# Fitting a minibinder to a RelE/ParE family toxin

The surface this binder covers is mostly helical, with a tryptophan from a neighboring strand at one edge. Leucine, isoleucine, valine and tyrosine side chains form a greasy patch, bordered by polar and charged residues. It belongs to a type II toxin-antitoxin system RelE/ParE family toxin from Hyphomicrobiales, and the sequence used here may be just one domain.

Target: MATEVVWSRLARTDLIDIYVNVGSHNPGAAERLYDRLEERAAQLALQPRMGPRRPDIRPSTRVLVEAPFLILYETIPDSDEEPVDEVEIIRVLDGRRDLTAFLDAVENPADG

Starting binder, 66 residues: MSELEEEMRAYLVVKGGRRMFGYDDAELSEILRDAGFSEEQIETVFKFADDDDFEAFVKEQEEAAQ

The two are predicted to dock like this:
Amino acid sequence: MATEVVWSRLARTDLIDIYVNVGSHNPGAAERLYDRLEERAAQLALQPRMGPRRPDIRPSTRVLVEAPFLILYETIPDSDEEPVDEVEIIRVLDGRRDLTAFLDAVENPADG
Amino acid sequence: MSELEEEMRAYLVVKGGRRMFGYDDAELSEILRDAGFSEEQIETVFKFADDDDFEAFVKEQEEAAQ
Repeated sequence: MATEVVWSRLARTDLIDIYVNVGSHNPGAAERLYDRLEERAAQLALQPRMGPRRPDIRPSTRVLVEAPFLILYETIPDSDEEPVDEVEIIRVLDGRRDLTAFLDAVENPADG
Repeated sequence: MSELEEEMRAYLVVKGGRRMFGYDDAELSEILRDAGFSEEQIETVFKFADDDDFEAFVKEQEEAAQ
């Protein structure tokens, strides 16, 4: 069974925002960026656990770097041994700017 | 941000959303409404995005901006 890669609604918004920001200055760069990110997502379908766990973010979160962006994702099931049915990409962040804002949002509202 | 830049961004939302996630026109319209675009602007954006002609869209908007 092939592993399926799915993008969360927030990750889709993240990627569209990135595409728009890059494309407003250089449309060709936006197309090349999407090609790179699609290729990295395809790698996740083949090697779902290639991104190391980031428990400092959340226990289930793994991170794959595609500089300058961070692809935050989870495997389903969230285990180290079972076959992975699905990779869900949760967010795509600009590692230079967005990680601090994301970590604040995750830690503050969820610590209830 | 200039009017031209705003309209270019709306075009890229449609193109990107279709290319990357296959969003339909209803989903893209909702995204653009939430961002504050009028129905007339949204219709114009779709016309040029349907033709996949970013350069023509930019030229049209530059002429309209005067």

Every structure and change in binding described here is a computer prediction, not a lab measurement. Each trial makes swaps in the reference, the best design so far, which at first is the starting binder.

## Trial 1: Position 16

The swap is G to L at position 16, in the binder's first helix, where glycine only grazes target Y19. Predicted affinity falls sharply relative to the reference. The variant has no reliable binding pose, perhaps because leucine crowds binder M20, which already occupies the nearby surface.

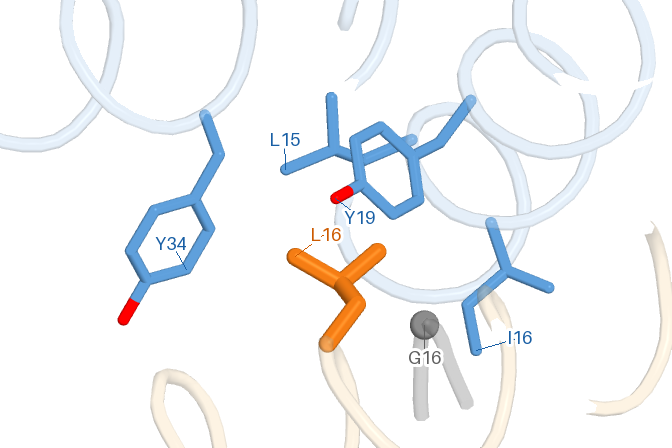
G to L at position 16 near target L15, I16, Y19 and Y34, with the old side chain gray, the new one orange and target residues blue. Throughout, dashed lines are the polar contacts of just the one model drawn; the discussion ignores those that don't recur across predictions.

## Trial 2: Position 13

The swap is V to S at position 13, a first-helix residue resting on target I16 and V20. Predicted binding improves, and this becomes the reference. Serine only brushes those residues, and binder F54 leaves target P27. A smaller side chain may let the helix settle more comfortably.

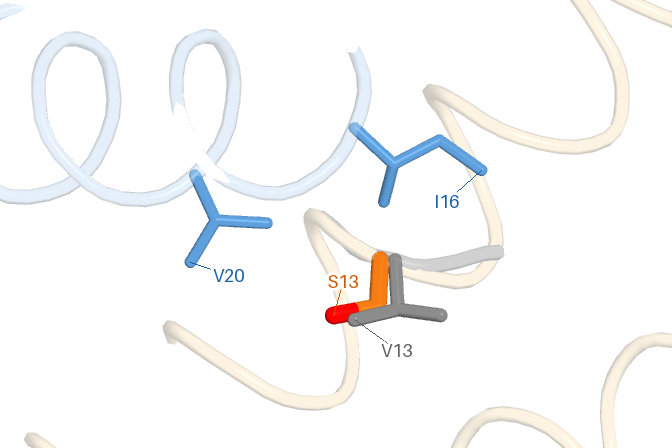
V to S at position 13, beside target I16 and V20.

## Trial 3: Positions 16 and 31

G to L at position 16 is paired with I to H at position 31, in the second helix. The old residues lightly touch target Y19 and I16, respectively. Affinity is estimated to be far lower than the reference's.

Leucine reaches target L15, Y19 and Y34, but the binder shifts, and histidine finds no lasting contact. Binder R9 loses its hydrogen bond to target N21, and binder L12 leaves target G23 and S24. Accommodating leucine may displace the helix.

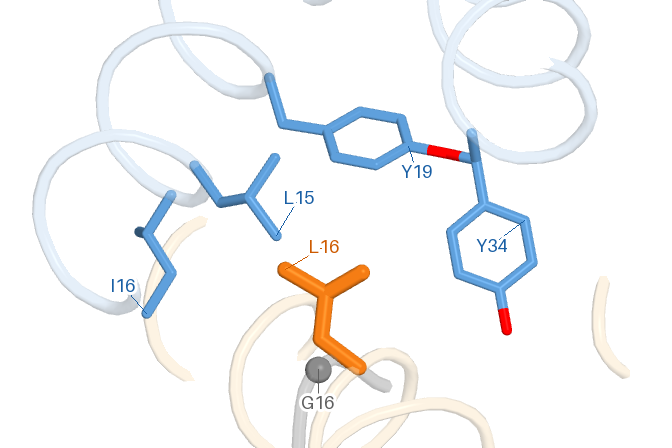
G to L at position 16 near target L15, I16, Y19 and Y34, with the old binder laid onto the new pose.

## Trial 4: Positions 31 and 46

I to H at position 31 comes with F to L at position 46. The isoleucine skims target I16, while the phenylalanine, in the third helix, has no regular target contact. The variant is expected to surpass the reference by a wide margin, and replaces it.

Histidine lies against target T13 and I16, and binder R9 gains a hydrogen bond to target S24. A polar ring plausibly suits this partly polar edge. L46 stays off the interface but could alter the binder's own packing, so neither swap gets sole credit.

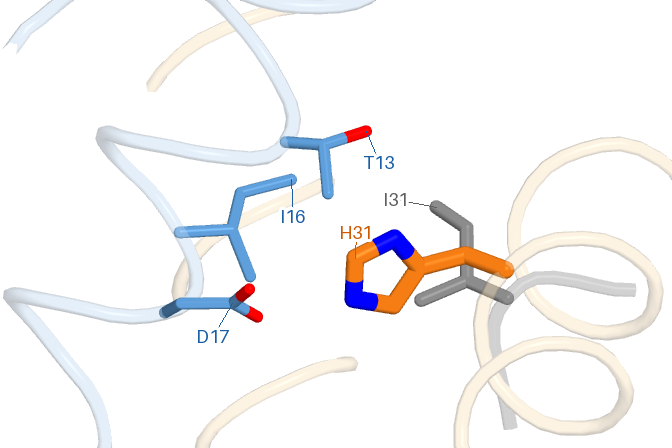
I to H at position 31, beside target T13, I16 and D17.

## Trial 5: Positions 12, 17, 19 and 21

The first helix takes L to E at position 12, G to A at 17, R to P at 19 and F to L at 21. Binder L12 covers target V20, G23 and S24, and G17 grazes target I16. Binder R19 forms salt bridges with target E31 and D35, while F21 nestles among target W7, R12, L15 and I16.

In the model, this form performs far worse than the reference, with no dependable pose. Proline removes a charge and tends to break helices, though any of these swaps could contribute.

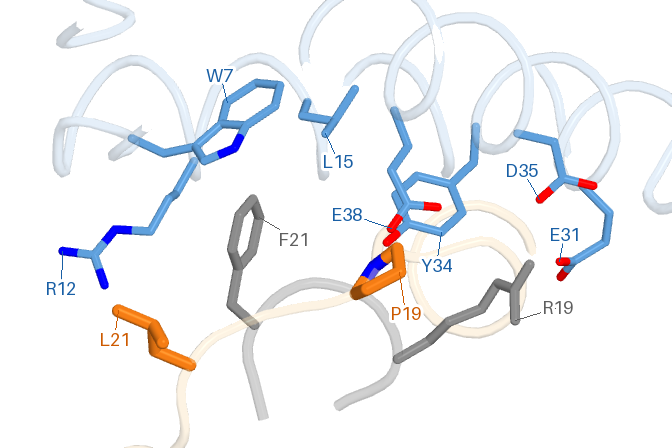
F to L at position 21 and R to P at 19, laid onto the earlier pose near target W7, R12, E31 and D35.

## Trial 6: Positions 8, 38, 40 and 65

The swaps are M to Q at position 8, S to T at 38, E to S at 40 and A to L at 65. Only the methionine has a steady target contact, with S24. Predicted affinity drops steeply.

Glutamine just brushes target G23. Binder R19 loses target Y34 and D35, and binder H31 loses target T13. The interface seems to loosen broadly, with no single swap clearly responsible.

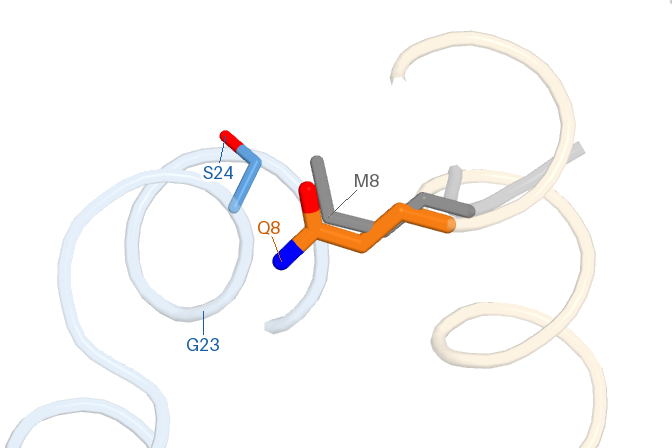
M to Q at position 8, near target G23 and S24.

## Trial 7: Position 11

The swap is Y to W at position 11, a first-helix site with no lasting target contact. Modelled binding is greatly weakened. Tryptophan makes no steady contact either, and binder Y23 even gains a hydrogen bond to target R12. The contacts do not explain this loss.

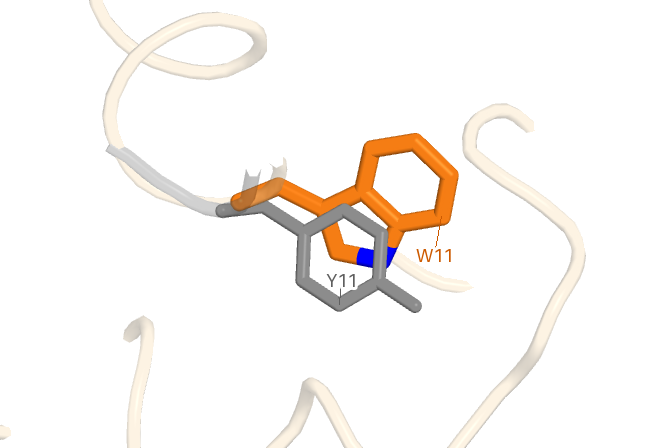
Y to W at position 11, with no target residue close enough to draw.

## Trial 8: Positions 7, 20, 43 and 64

This trial combines E to I at position 7, M to F at 20, E to N at 43 and A to K at 64. Only the methionine engages the target, across L15, I16, Y19 and Y34. Estimated affinity is far below the reference's.

Phenylalanine keeps target L15 and Y34 but trades I16 and Y19 for W7, L37 and E38. Binder R9 loses its bond to target S24. A rigid ring may fit less well than flexible methionine, although the other swaps could matter too.

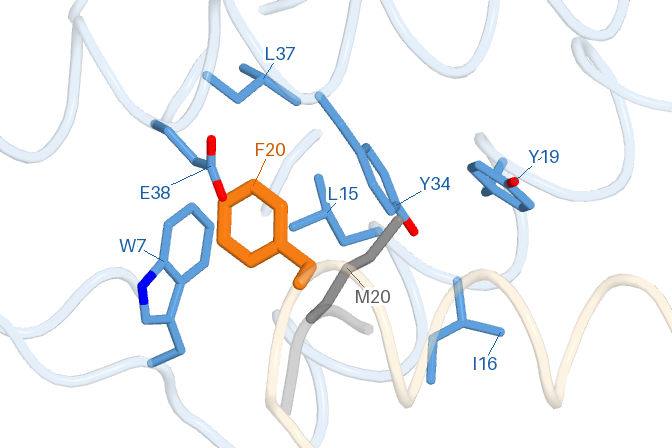
M to F at position 20, among target W7, L15, I16, Y19, Y34, L37 and E38.

## Trial 9: Positions 9, 13, 21 and 31

The swaps are R to Y at position 9, S to L at 13, F to M at 21 and H to N at 31. The arginine hydrogen-bonds to target N21 and S24, and the other old residues all touch target I16, serine only lightly.

The variant is expected to fall far short of the reference. No convincing pose emerges, possibly because polar bonds and ring packing are disturbed together.

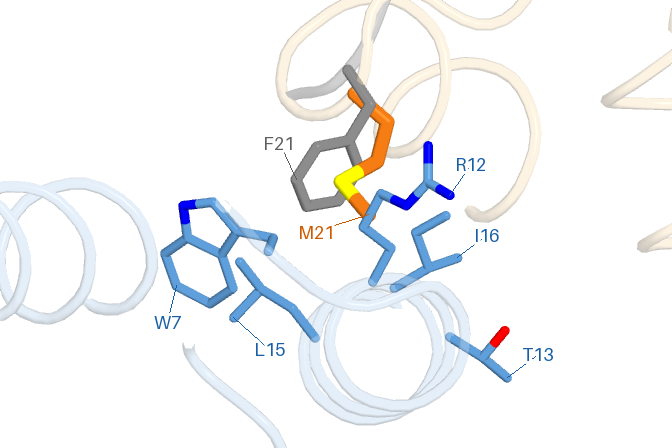
F to M at position 21, laid onto the earlier pose near target W7, R12, L15 and I16.

## Trial 10: Position 20

The swap is M to A at position 20, where methionine spans target L15, I16, Y19 and Y34. This form is predicted to perform much worse than the reference. Alanine reaches only target Y34, and binder R9 loses its bond to target S24. The likely cost is leaving the greasy patch uncovered.

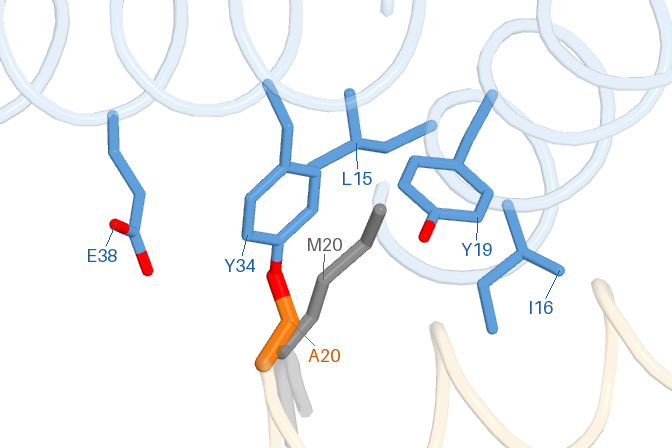
M to A at position 20, near target L15, I16, Y19 and Y34.

## Trial 11: Positions 13 and 23

S to W at position 13 accompanies Y to Q at position 23. The serine skims target I16 and V20, and the tyrosine, in a loop, leans on target R12 and I16. Computed affinity falls a long way.

Tryptophan spreads over target T13, I16, D17 and V20, while glutamine hardly reaches the target. Binder M8 and R9 both lose target S24. The bulky ring may prop the helix away, and removing tyrosine may add to the cost.

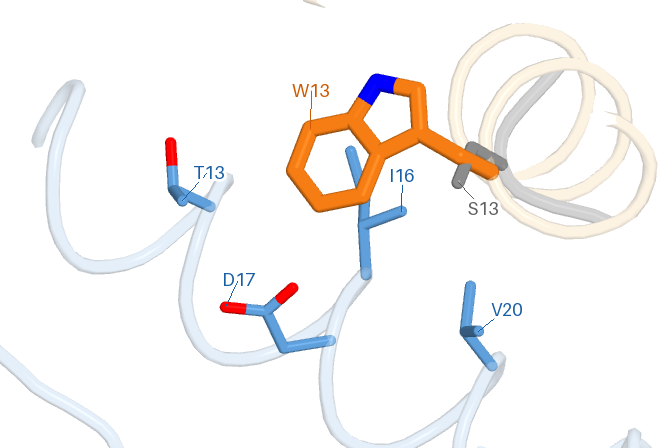
S to W at position 13, beside target T13, I16, D17 and V20.

## Trial 12: Positions 20 and 21

The swaps are M to S at position 20 and F to Y at 21, neighbors that both cover target L15 and I16. Predicted binding is much weaker than the reference's.

Serine touches target Y34 and hydrogen-bonds to target E38, while tyrosine retains target W7, R12 and L15. Neither holds target I16, and a new polar bond probably cannot repay the lost hydrophobic packing.

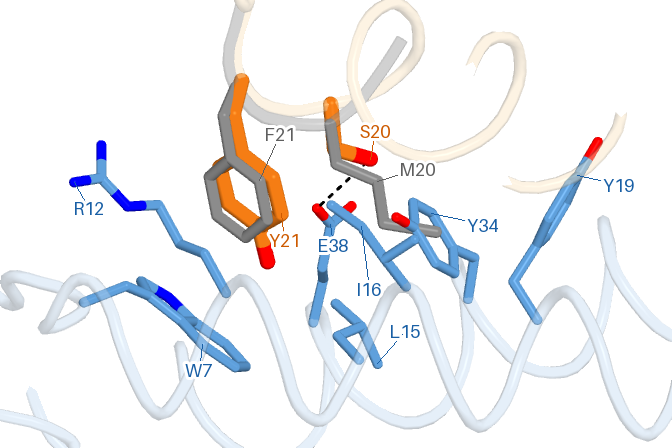
F to Y at position 21 and M to S at 20, near target W7, L15, I16, Y34 and E38.

## Trial 13: Positions 13, 16, 20 and 38

The swaps are S to A at position 13, G to L at 16, M to A at 20 and S to T at 38. Binder S13 and G16 graze the target, M20 covers target L15, I16, Y19 and Y34, and S38 sits in a loop without steady contact. Affinity is estimated to be higher than the reference's, so all four swaps carry forward.

Binder L16 takes over the very residues methionine covered, while A20 touches only target Y34. Each of these two swaps lowered predicted binding alone, which suggests they cooperate: alanine makes room, and leucine fills the vacancy. A13 still touches lightly and T38 stays clear, but their contributions are not isolated.

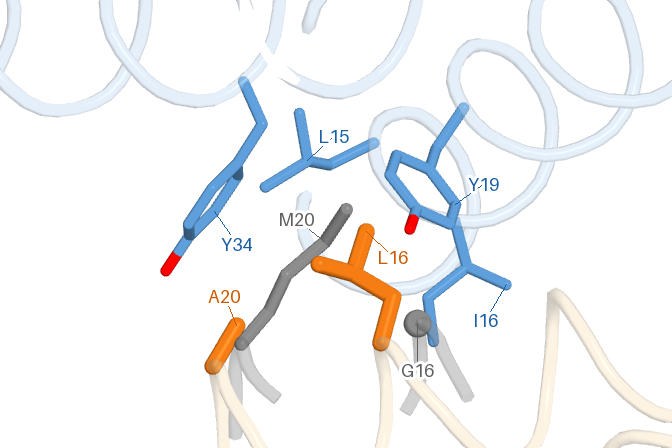
G to L at position 16 and M to A at 20, against target L15, I16, Y19 and Y34.

## Trial 14: Positions 21 and 31

F to L at position 21 joins H to L at position 31. The phenylalanine sits among target W7, R12, L15 and I16, and the histidine meets target T13 and I16. The variant is expected to trail the reference badly. It has no reliable pose, suggesting that leucine cannot stand in for at least one of these flat rings.

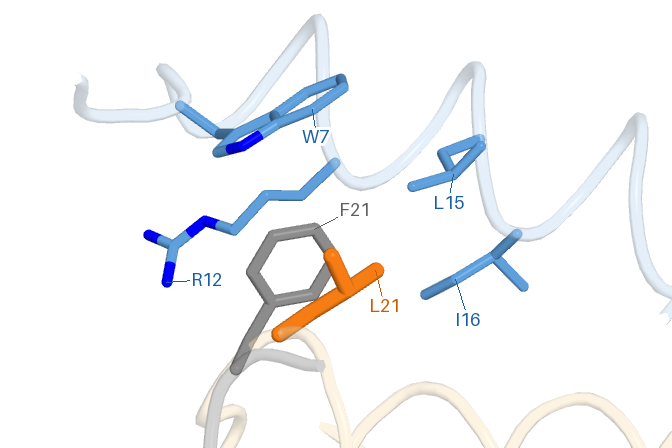
F to L at position 21, near target W7, R12, L15 and I16.

## Trial 15: Position 12

The swap is L to I at position 12, which rests on target Y19, V20 and G23. In the model, this form does far worse than the reference and finds no settled pose. Isoleucine is as large and greasy as leucine but branches closer to the backbone, so shape probably matters here.

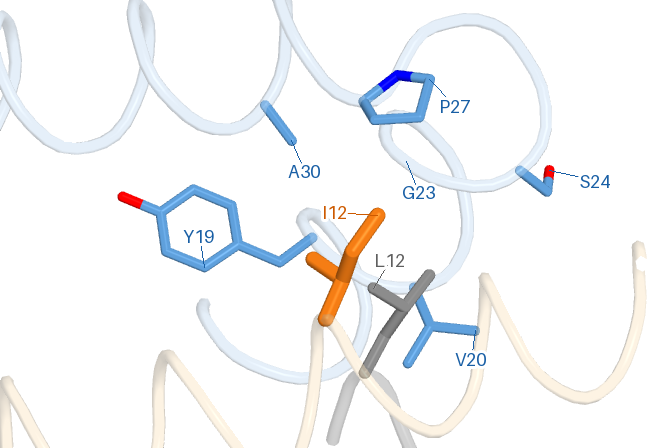
L to I at position 12, near target Y19, V20, G23 and S24.

## Trial 16: Positions 9, 12, 21 and 30

The swaps are R to V at position 9, L to K at 12, F to N at 21 and E to R at 30. Binder R9 bonds to target N21 and S24, L12 and F21 cover hydrophobic surface, and E30 forms a salt bridge with the target's own R9.

Predicted affinity plunges, and no trustworthy pose remains. Polar groups on greasy sites and an arginine facing another arginine are both plausible causes.

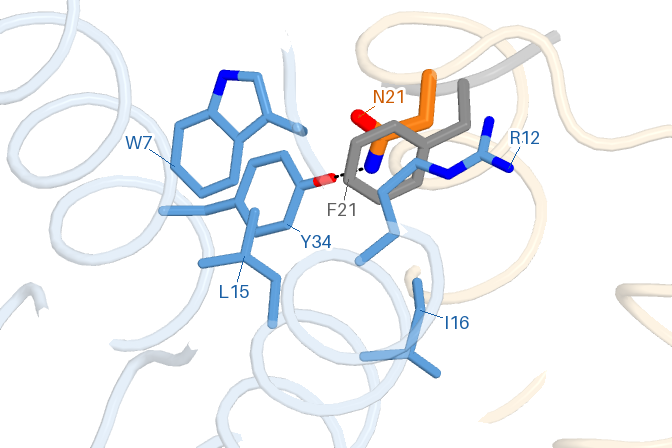
F to N at position 21, near target W7, R12, L15 and I16.

## Trial 17: Position 20

The swap is A to I at position 20, where alanine touches target Y34. Modelled binding weakens severely, with no dependable pose. Now that binder L16 fills the patch, there is probably little room for a branched neighbor.

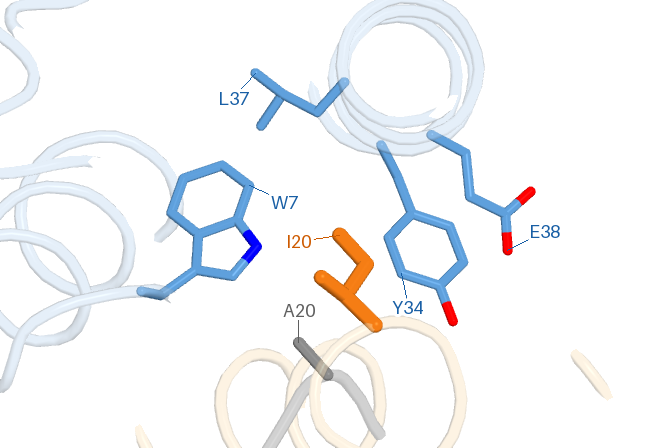
A to I at position 20, near target W7, Y34, L37 and E38.

## Trial 18: Positions 9, 20, 21 and 23

This trial makes R to Q at position 9, A to N at 20, F to W at 21 and Y to K at 23. The arginine bonds to target N21 and S24, the alanine meets target Y34, and both rings lean on target R12.

Estimated affinity is far lower than the reference's, and the pose is unresolved. Crowding at positions 20 and 21, or lysine repelling target R12, could be responsible.

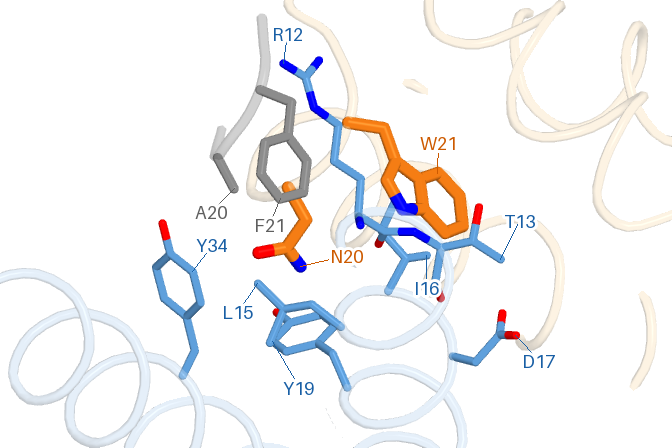
F to W at position 21 and A to N at 20, laid onto the earlier pose near target R12, L15, I16 and Y34.

## Trial 19: Positions 16 and 19

The swaps are L to W at position 16 and R to S at 19. The leucine fills the greasy patch, and the arginine rests on target Y34 while pairing with target E31 and D35.

The variant is expected to fall well short of the reference, by a large margin, and has no convincing pose. Tryptophan may overfill the site, and serine cannot form the salt bridges.

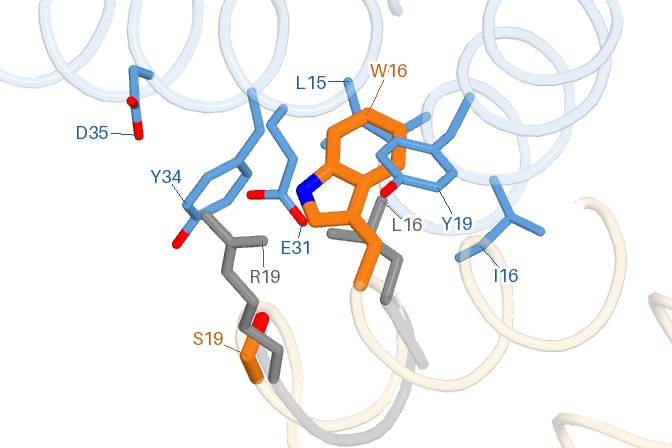
L to W at position 16 and R to S at 19, near target L15, Y19, E31, Y34 and D35.

## What this target wants

The best design comes from trial 13 and is predicted to bind far better than the start, with a confidently modelled interface. It carries A13, L16, A20, H31, T38 and L46.

Final binder: MSELEEEMRAYLAVKLGRRAFGYDDAELSEHLRDAGFTEEQIETVLKFADDDDFEAFVKEQEEAAQ

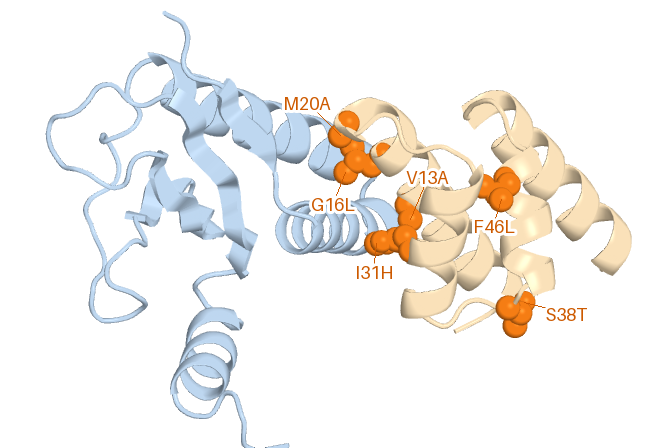
The final complex, with the target pale blue, the binder pale orange and side chains that differ from the start as orange spheres.

The predictions favor a hydrophobic center on the binder's first helix: L12 against target Y19, V20 and G23, L16 over target L15, I16, Y19 and Y34, and F21 beside target W7 and R12. Positions 16 and 20 appear to share room for one large side chain, with leucine and alanine the pairing in the best design. Position 13 does best small.

Around that center, the favored design matches charges and polar groups. Binder K15 and R19 meet target E31, with R19 also reaching D35, while binder E30 and D34 pair with target R9. Binder R9 hydrogen-bonds to target N21 and S24, H31 lies on target T13 and I16, and Y23 rests on target R12. These preferences are less certain, since none was tested alone.

The predictions argue against filling both positions 16 and 20, or leaving both small. They also disfavor isoleucine at 12 and tryptophan at 11, and every variant that replaces F21 fares poorly, though always alongside other swaps.